The starting design is a 93-residue helical minibinder directed at the cytochrome c oxidase copper chaperone of Saccharomyces cerevisiae, and it rests against this target mainly through its fourth and fifth helices. All structures here are predictions, and every binding outcome is inferred from them, not measured.

Target sequence: TETDKKQEQENHAECEDKPKPCCVCKPEKEERDTCILFNGQDSEKCKEFIEKYKECMKGYGFEVPSAN

Starting design: PSLKDLVNSSAFEDYLREQMRRASSLLEVLRNVKAFVRRNARLMNISESDIWEALAIMDDVFSLARWNLGDKRDERTFRKILTIIRLNVWDGQ

This is the structural model for those sequences.
Amino acid sequence: TETDKKQEQENHAECEDKPKPCCVCKPEKEERDTCILFNGQDSEKCKEFIEKYKECMKGYGFEVPSAN
Amino acid sequence: PSLKDLVNSSAFEDYLREQMRRASSLLEVLRNVKAFVRRNARLMNISESDIWEALAIMDDVFSLARWNLGDKRDERTFRKILTIIRLNVWDGQ
Repeated sequence: TETDKKQEQENHAECEDKPKPCCVCKPEKEERDTCILFNGQDSEKCKEFIEKYKECMKGYGFEVPSAN
Repeated sequence: PSLKDLVNSSAFEDYLREQMRRASSLLEVLRNVKAFVRRNARLMNISESDIWEALAIMDDVFSLARWNLGDKRDERTFRKILTIIRLNVWDGQ
């Protein structure tokens, strides 16, 4: 289970009690960035991923700039 | 001046493009770009904490690019990596 992992994952950059932008919404960020890698920033295919990441960050109180 | 200013500068863009053209691998590009960012951010008096975050962003972006695109370093890949770096530094203020 998660509690038994014994810090085998990315435990170097421990985020503070208050999450930093670099440390939250990582799956959503990876999906956005992967889409951009294949399709480019301006692709209609990536709009939903950009929005999904933006909404996730908003839940943590971070305002992601509008998609260009 | 901020890390956002640095990565949006033409100096950064030109350096990344040149490294993508010259280096023998994306890992070499990553190593050189991290050194460039560290050096220039320190000259701009940006905090070490913010520098550390920017270097972590570079690690993540290049890892993603290597995983998905292999070791491609052509102009199109350069543009995509640059774009993703710029989007991530906006997020890491």

The center of the site is Leu37, on a target helix, surrounded by binder Leu64, Ala65, Asn68, Leu69, Lys80 and Ile84. Binder Asn68 and Leu69 also cover target Phe38. Polar contacts run along the binder's helix 5: Lys80 hydrogen-bonds to the backbone of target Leu37, Asn88 to target Asp33, and Asp91 to target Tyr53. Asp91 also forms a salt bridge with target Arg32.

Each trial is compared with the parent sequence, meaning the best design so far, and all changes are to the binder.

Trial 1 makes L87S/G92M, and predicted affinity decreases. In the parent sequence, Leu87 on helix 5 lies against target Arg32, while Gly92 only grazes target Pro21. The variant cannot be placed reliably on the target. Serine may offer too little surface to the arginine's aliphatic stem, or methionine may crowd the end of the helix, but the effects cannot be separated.

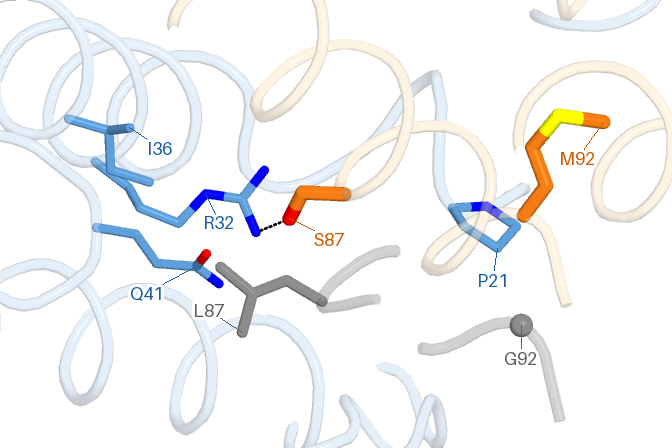
L87S/G92M, with old side chains in gray, new ones in orange, and target Pro21, Arg32, Ile36 and Gln41 in blue. The close-ups each come from a single predicted structure, whose polar contacts are dashed; some don't hold up in repeat predictions, and the text doesn't count them.

In trial 2, N88Q decreases predicted affinity. Asn88 hydrogen-bonds to target Asp33, and with glutamine there is no dependable model of the complex. Both side chains end in an amide, so the extra methylene probably makes that group harder to position.

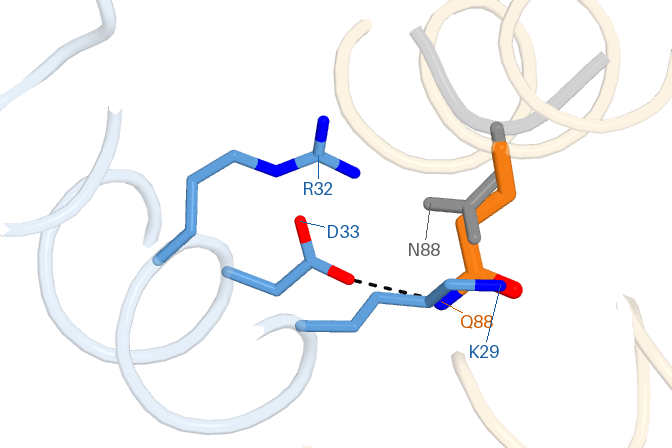
N88Q beside target Lys29, Arg32 and Asp33.

Trial 3 tests L64F, and predicted affinity decreases. From helix 4, Leu64 fits against target Glu30, Asp33 and Leu37, whereas the variant's placement is uncertain. Phenylalanine is also hydrophobic, which suggests a problem of shape: a broad, rigid ring may not fit where a branched chain does.

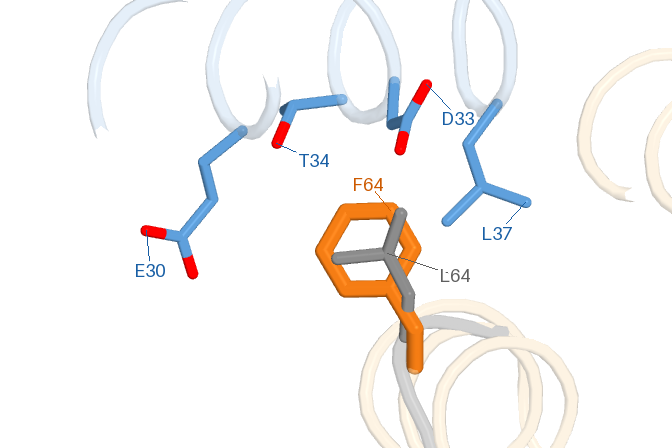
L64F among target Glu30, Asp33, Thr34 and Leu37.

With L43K/L87I in trial 4, predicted affinity stays about the same. Position 43, on helix 3, has no lasting contact with the target as either residue. Ile87 keeps the packing on target Arg32 and adds Gln41, while contacts elsewhere are both gained and lost. Position 87 appears to accept another aliphatic side chain of the same size. The starting design remains the parent sequence.

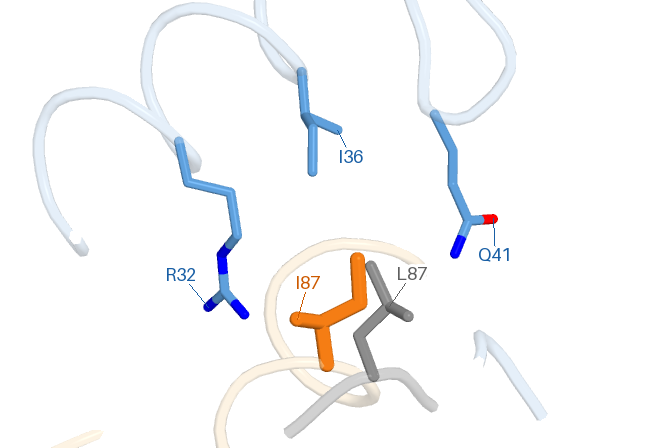
L87I with target Arg32, Ile36 and Gln41.

Trial 5 introduces I84L/W90A, and predicted affinity increases. Leu84 touches target Asp33, Ile36 and Leu37 just as isoleucine does, and Ala90 only brushes target Pro65, on which the tryptophan rests. These contacts do not explain the gain. Leucine and alanine both favor helical structure and might steady helix 5, though neither can be credited alone. Both changes enter the parent sequence.

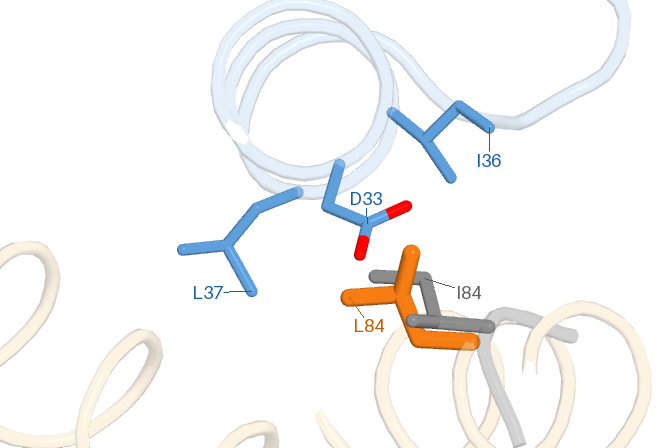
I84L against target Asp33, Ile36 and Leu37.

Trial 6 combines W67R/L69A on helix 4, which decreases predicted affinity. Trp67 has no stable partner on the target, but Leu69 covers target Leu37 and Phe38. The variant gives no trustworthy arrangement to inspect. Alanine would plausibly leave that hydrophobic patch exposed, although the arginine could contribute too.

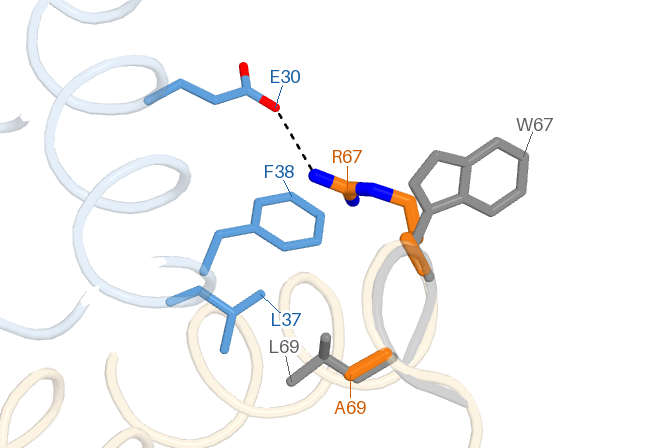
W67R/L69A near target Glu30, Leu37 and Phe38.

In trial 7, N68K leaves predicted affinity essentially unchanged. Lysine preserves the asparagine's packing on target Leu37 and Phe38, and its longer chain extends to Thr34. Other contacts appear, including a hydrogen bond from binder Lys80 to the backbone of target Phe38. Added contacts evidently need not bring a benefit, and the change is not kept.

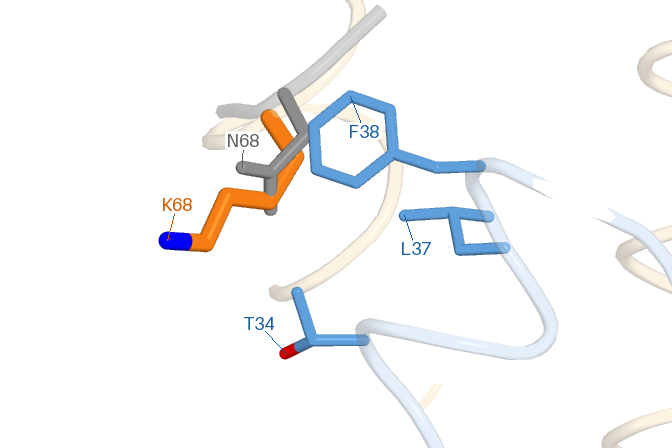
N68K beside target Thr34, Leu37 and Phe38.

Trial 8 tries A56S/N68K, and predicted affinity again holds level. Position 56 on helix 4 makes no consistent target contact as alanine or serine. Lys68 now touches target Thr34 and Phe38 but leaves Leu37, as a flexible side chain with several comparable placements might. Neither change is retained.

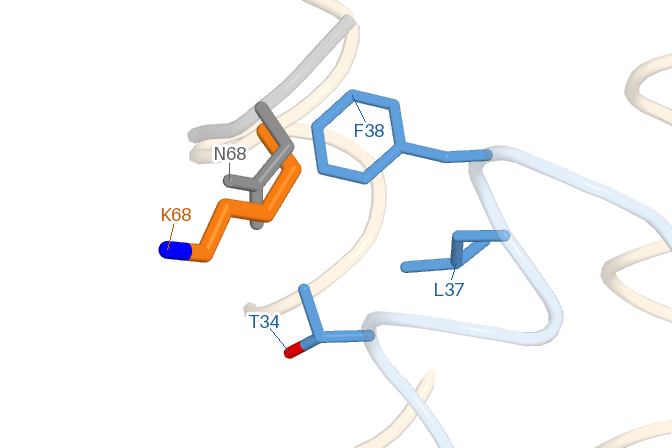
N68K with target Thr34, Leu37 and Phe38.

For N68K/G92Q, in trial 9, predicted affinity increases slightly. Lys68 lies on target Leu37 and Phe38 like the asparagine, and Gln92, like glycine, hardly reaches target Pro21, so the contacts offer no explanation. Since N68K alone is neutral, the small gain probably comes from glutamine or from the combination, perhaps because glutamine supports a helix better than glycine. Both changes are carried forward.

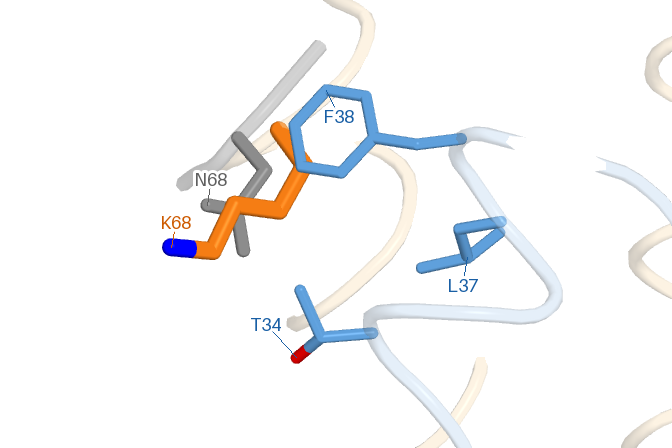
N68K shown against target Thr34, Leu37 and Phe38.

Trial 10 makes S49K/D91E, and predicted affinity decreases. Ser49 on helix 4 skims target Lys20, whereas Lys49 finds no regular partner. Glu91 retains the salt bridge to target Arg32 and the packing on Val64, but loses Tyr53. The hydrogen bond from binder Asn88 to target Asp33 also disappears. The longer acid may displace its neighbors, though an effect of the lysine cannot be excluded.

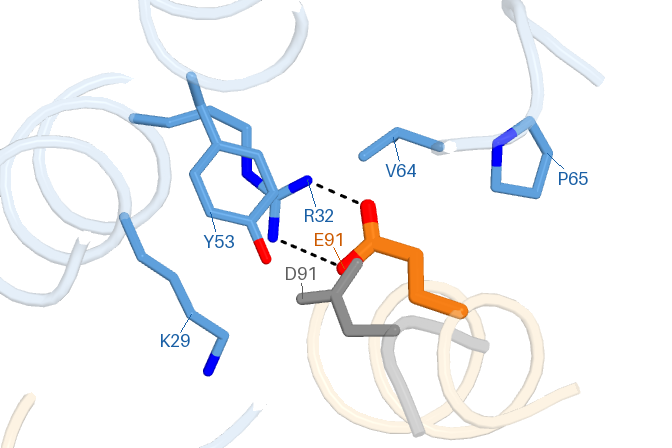
D91E among target Arg32, Tyr53, Val64 and Pro65.

With L84Y/Q92M in trial 11, predicted affinity decreases sharply. Leu84 sits in the middle of the interface against target Asp33, Ile36 and Leu37, while Gln92 is at the edge near target Pro21. The new complex is too uncertain to read contacts from. A bulky phenol in a space suited to leucine is a likely cause, but Met92 also appears in trial 1 and may share the blame.

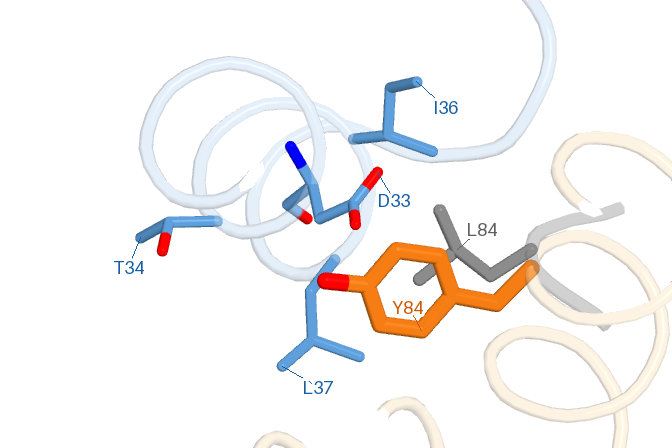
L84Y against target Asp33, Thr34, Ile36 and Leu37.

Trial 12 tests Q92W alone, and predicted affinity decreases. Tryptophan turns a marginal approach to target Pro21 into packing on Pro21 and Cys22. Meanwhile, binder Leu84 loses target Leu37, and binder Leu87 and Ala90 lose target Pro65. Accommodating a large ring at the edge seems to unseat the rest of helix 5.

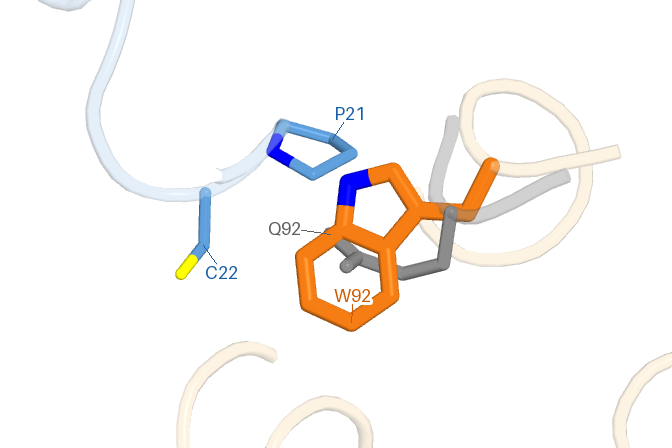
Q92W next to target Pro21 and Cys22.

In trial 13, S49W/D91E brings a decrease in predicted affinity. Unlike serine, Trp49 lies against target Gln9, Glu10 and Lys20, with a backbone hydrogen bond to Gln9. Glu91 still pairs with target Arg32 but trades Tyr53 for Pro65. Binder Leu64 comes away from target Leu37, and binder Leu87 and Ala90 from Pro65. New contacts near the target's N-terminus apparently do not make up for a disturbed main site.

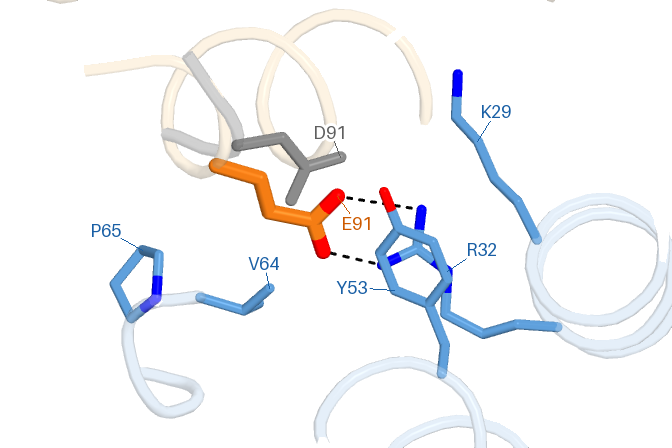
D91E with target Lys29, Arg32, Tyr53, Val64 and Pro65.

Trial 14 makes K80R, and predicted affinity increases greatly. Lys80 touches target Leu37 and hydrogen-bonds to its backbone. Arg80 keeps both interactions, adds a hydrogen bond to the backbone of target Phe38, and lies along Asn39 and Gly40. The target helix gives way to a loop here, and such helix ends expose carbonyl oxygens, which the broad guanidinium group may cap well. Arg80 joins the parent sequence.

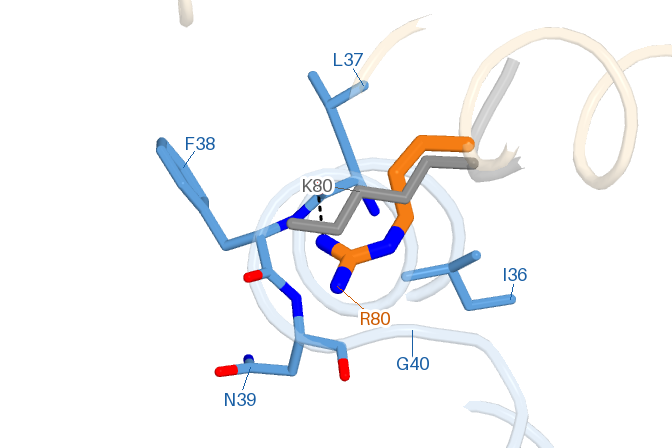
K80R beside target Leu37, Phe38, Asn39 and Gly40.

With D91W in trial 15, predicted affinity probably decreases. Tryptophan spreads over target Tyr53, Lys54, Met57 and the stretch from Phe62 to Pro65. However, the aspartate's salt bridge to target Arg32 is gone, as is a hydrogen bond from binder Asn88 to target Lys29. The tentative reading is that wider packing does not repay these polar losses.

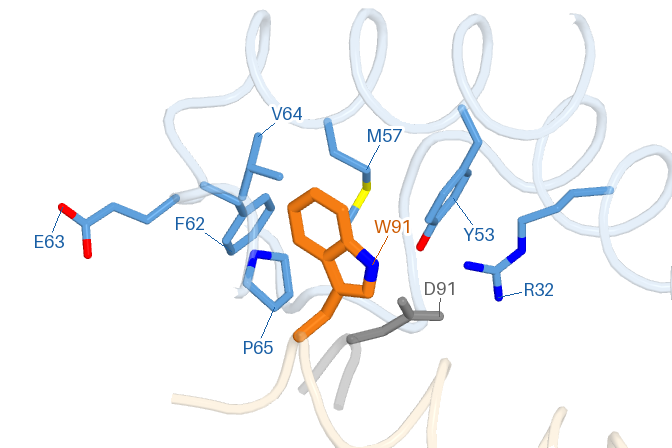
D91W among target Arg32, Tyr53, Met57, Phe62 and Val64.

Trial 16, K68S, makes little difference to predicted affinity. Lys68 spans target Thr34, Leu37 and Phe38, while serine reaches only Phe38. Together with the neutral exchange of asparagine for lysine, this suggests that the extra packing at position 68 contributes little. The parent sequence keeps lysine.

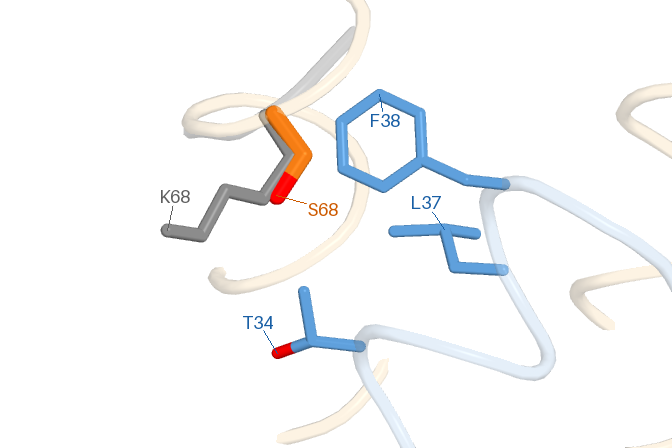
K68S near target Thr34, Leu37 and Phe38.

Trial 17 pairs W52D/D91E, and the decrease in predicted affinity is large. Trp52 on helix 4 has no persistent target contact in the parent sequence. Asp52 makes a backbone hydrogen bond to target His12 but lies near target Glu14, as binder Glu53 now does. Glu91 keeps the bridge to target Arg32 and reaches Pro65, which binder Leu87 and Ala90 lose. Repulsion between acids, or loss of the tryptophan's support within the binder, may add to any cost of Glu91.

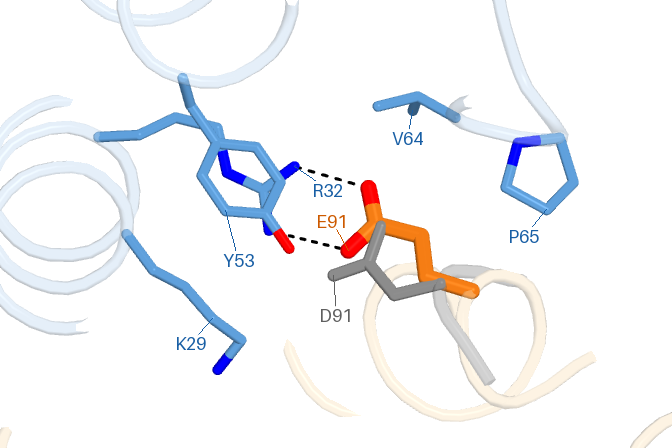
D91E beside target Arg32, Tyr53, Val64 and Pro65.

In trial 18, R80N leaves predicted affinity about where it is. Asn80 touches only target Leu37 and bonds to its backbone, but binder Arg76 takes over the hydrogen bond to the Phe38 backbone. Asparagine and Arg76 may together cap the target helix much as Arg80 does. That bond cannot be the whole explanation, because Lys80 makes it in trial 7 without benefit. Arg80 stays.

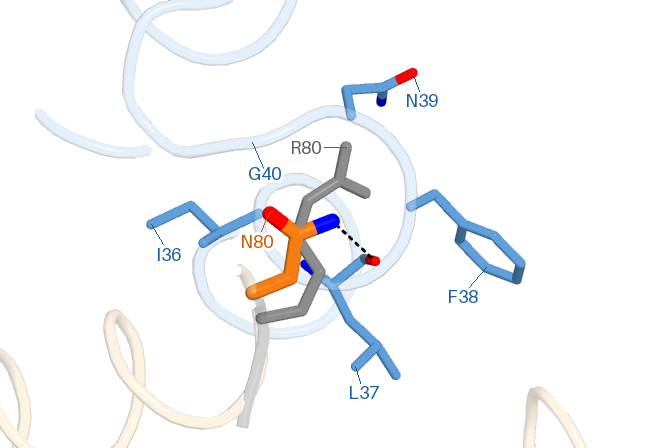
R80N with target Leu37, Phe38, Asn39 and Gly40.

Trial 19 makes K68W/N88Q, and predicted affinity decreases. Trp68 covers target Thr34, Leu37 and Phe38 as lysine does. Gln88 keeps the hydrogen bond to target Asp33 but loses Lys29, and helix 5 gives up packing on target Val64 and Pro65. Glutamine is the likelier cause, given its effect alone in trial 2, although the tryptophan is not tested separately.

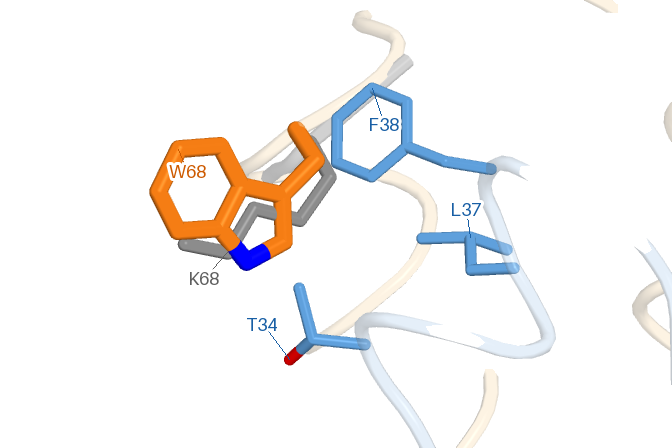
K68W against target Thr34, Leu37 and Phe38.

The best design overall is that of trial 14, which carries N68K/K80R/I84L/W90A/G92Q. Its predicted affinity is far higher than that of the starting design, and its interface is modelled with confidence.

Final design: PSLKDLVNSSAFEDYLREQMRRASSLLEVLRNVKAFVRRNARLMNISESDIWEALAIMDDVFSLARWKLGDKRDERTFRRILTLIRLNVADQQ

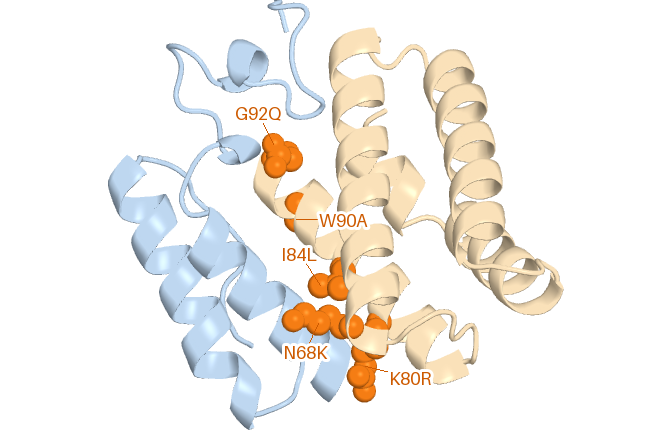
The final complex, with the target in pale blue, the binder in pale orange, and side chains that differ from the start as orange spheres.

Against this target, the predictions favor medium-sized aliphatic side chains around target Leu37 and Phe38, supplied by leucines at binder positions 64, 69 and 84. Leucine or isoleucine at binder position 87 suits the side of target Arg32. The clearest single gain comes from arginine in place of lysine at binder position 80, bonding to the backbone at the end of the target helix, although asparagine does about as well with Arg76 nearby.

Further along the binder, the predictions favor short polar residues: Asn88 for target Lys29 and Asp33, and Asp91 for target Arg32. Every variant with Glu91 fares worse, though each carries another change. Ala90 and Gln92 belong to favorable pairs without being tested alone, and position 68 accepts asparagine, lysine or serine.

The binder changes to avoid, by these predictions, are phenylalanine at 64, glutamine at 88, and tryptophan at 92 and probably at 91. Paired changes also caution against tyrosine at 84, small residues at 69 or 87, and an acid at 52 near target Glu14. Extra contacts at the margins are not expected to help when they cost the packing around target Leu37 and Pro65 or the polar contacts of helix 5.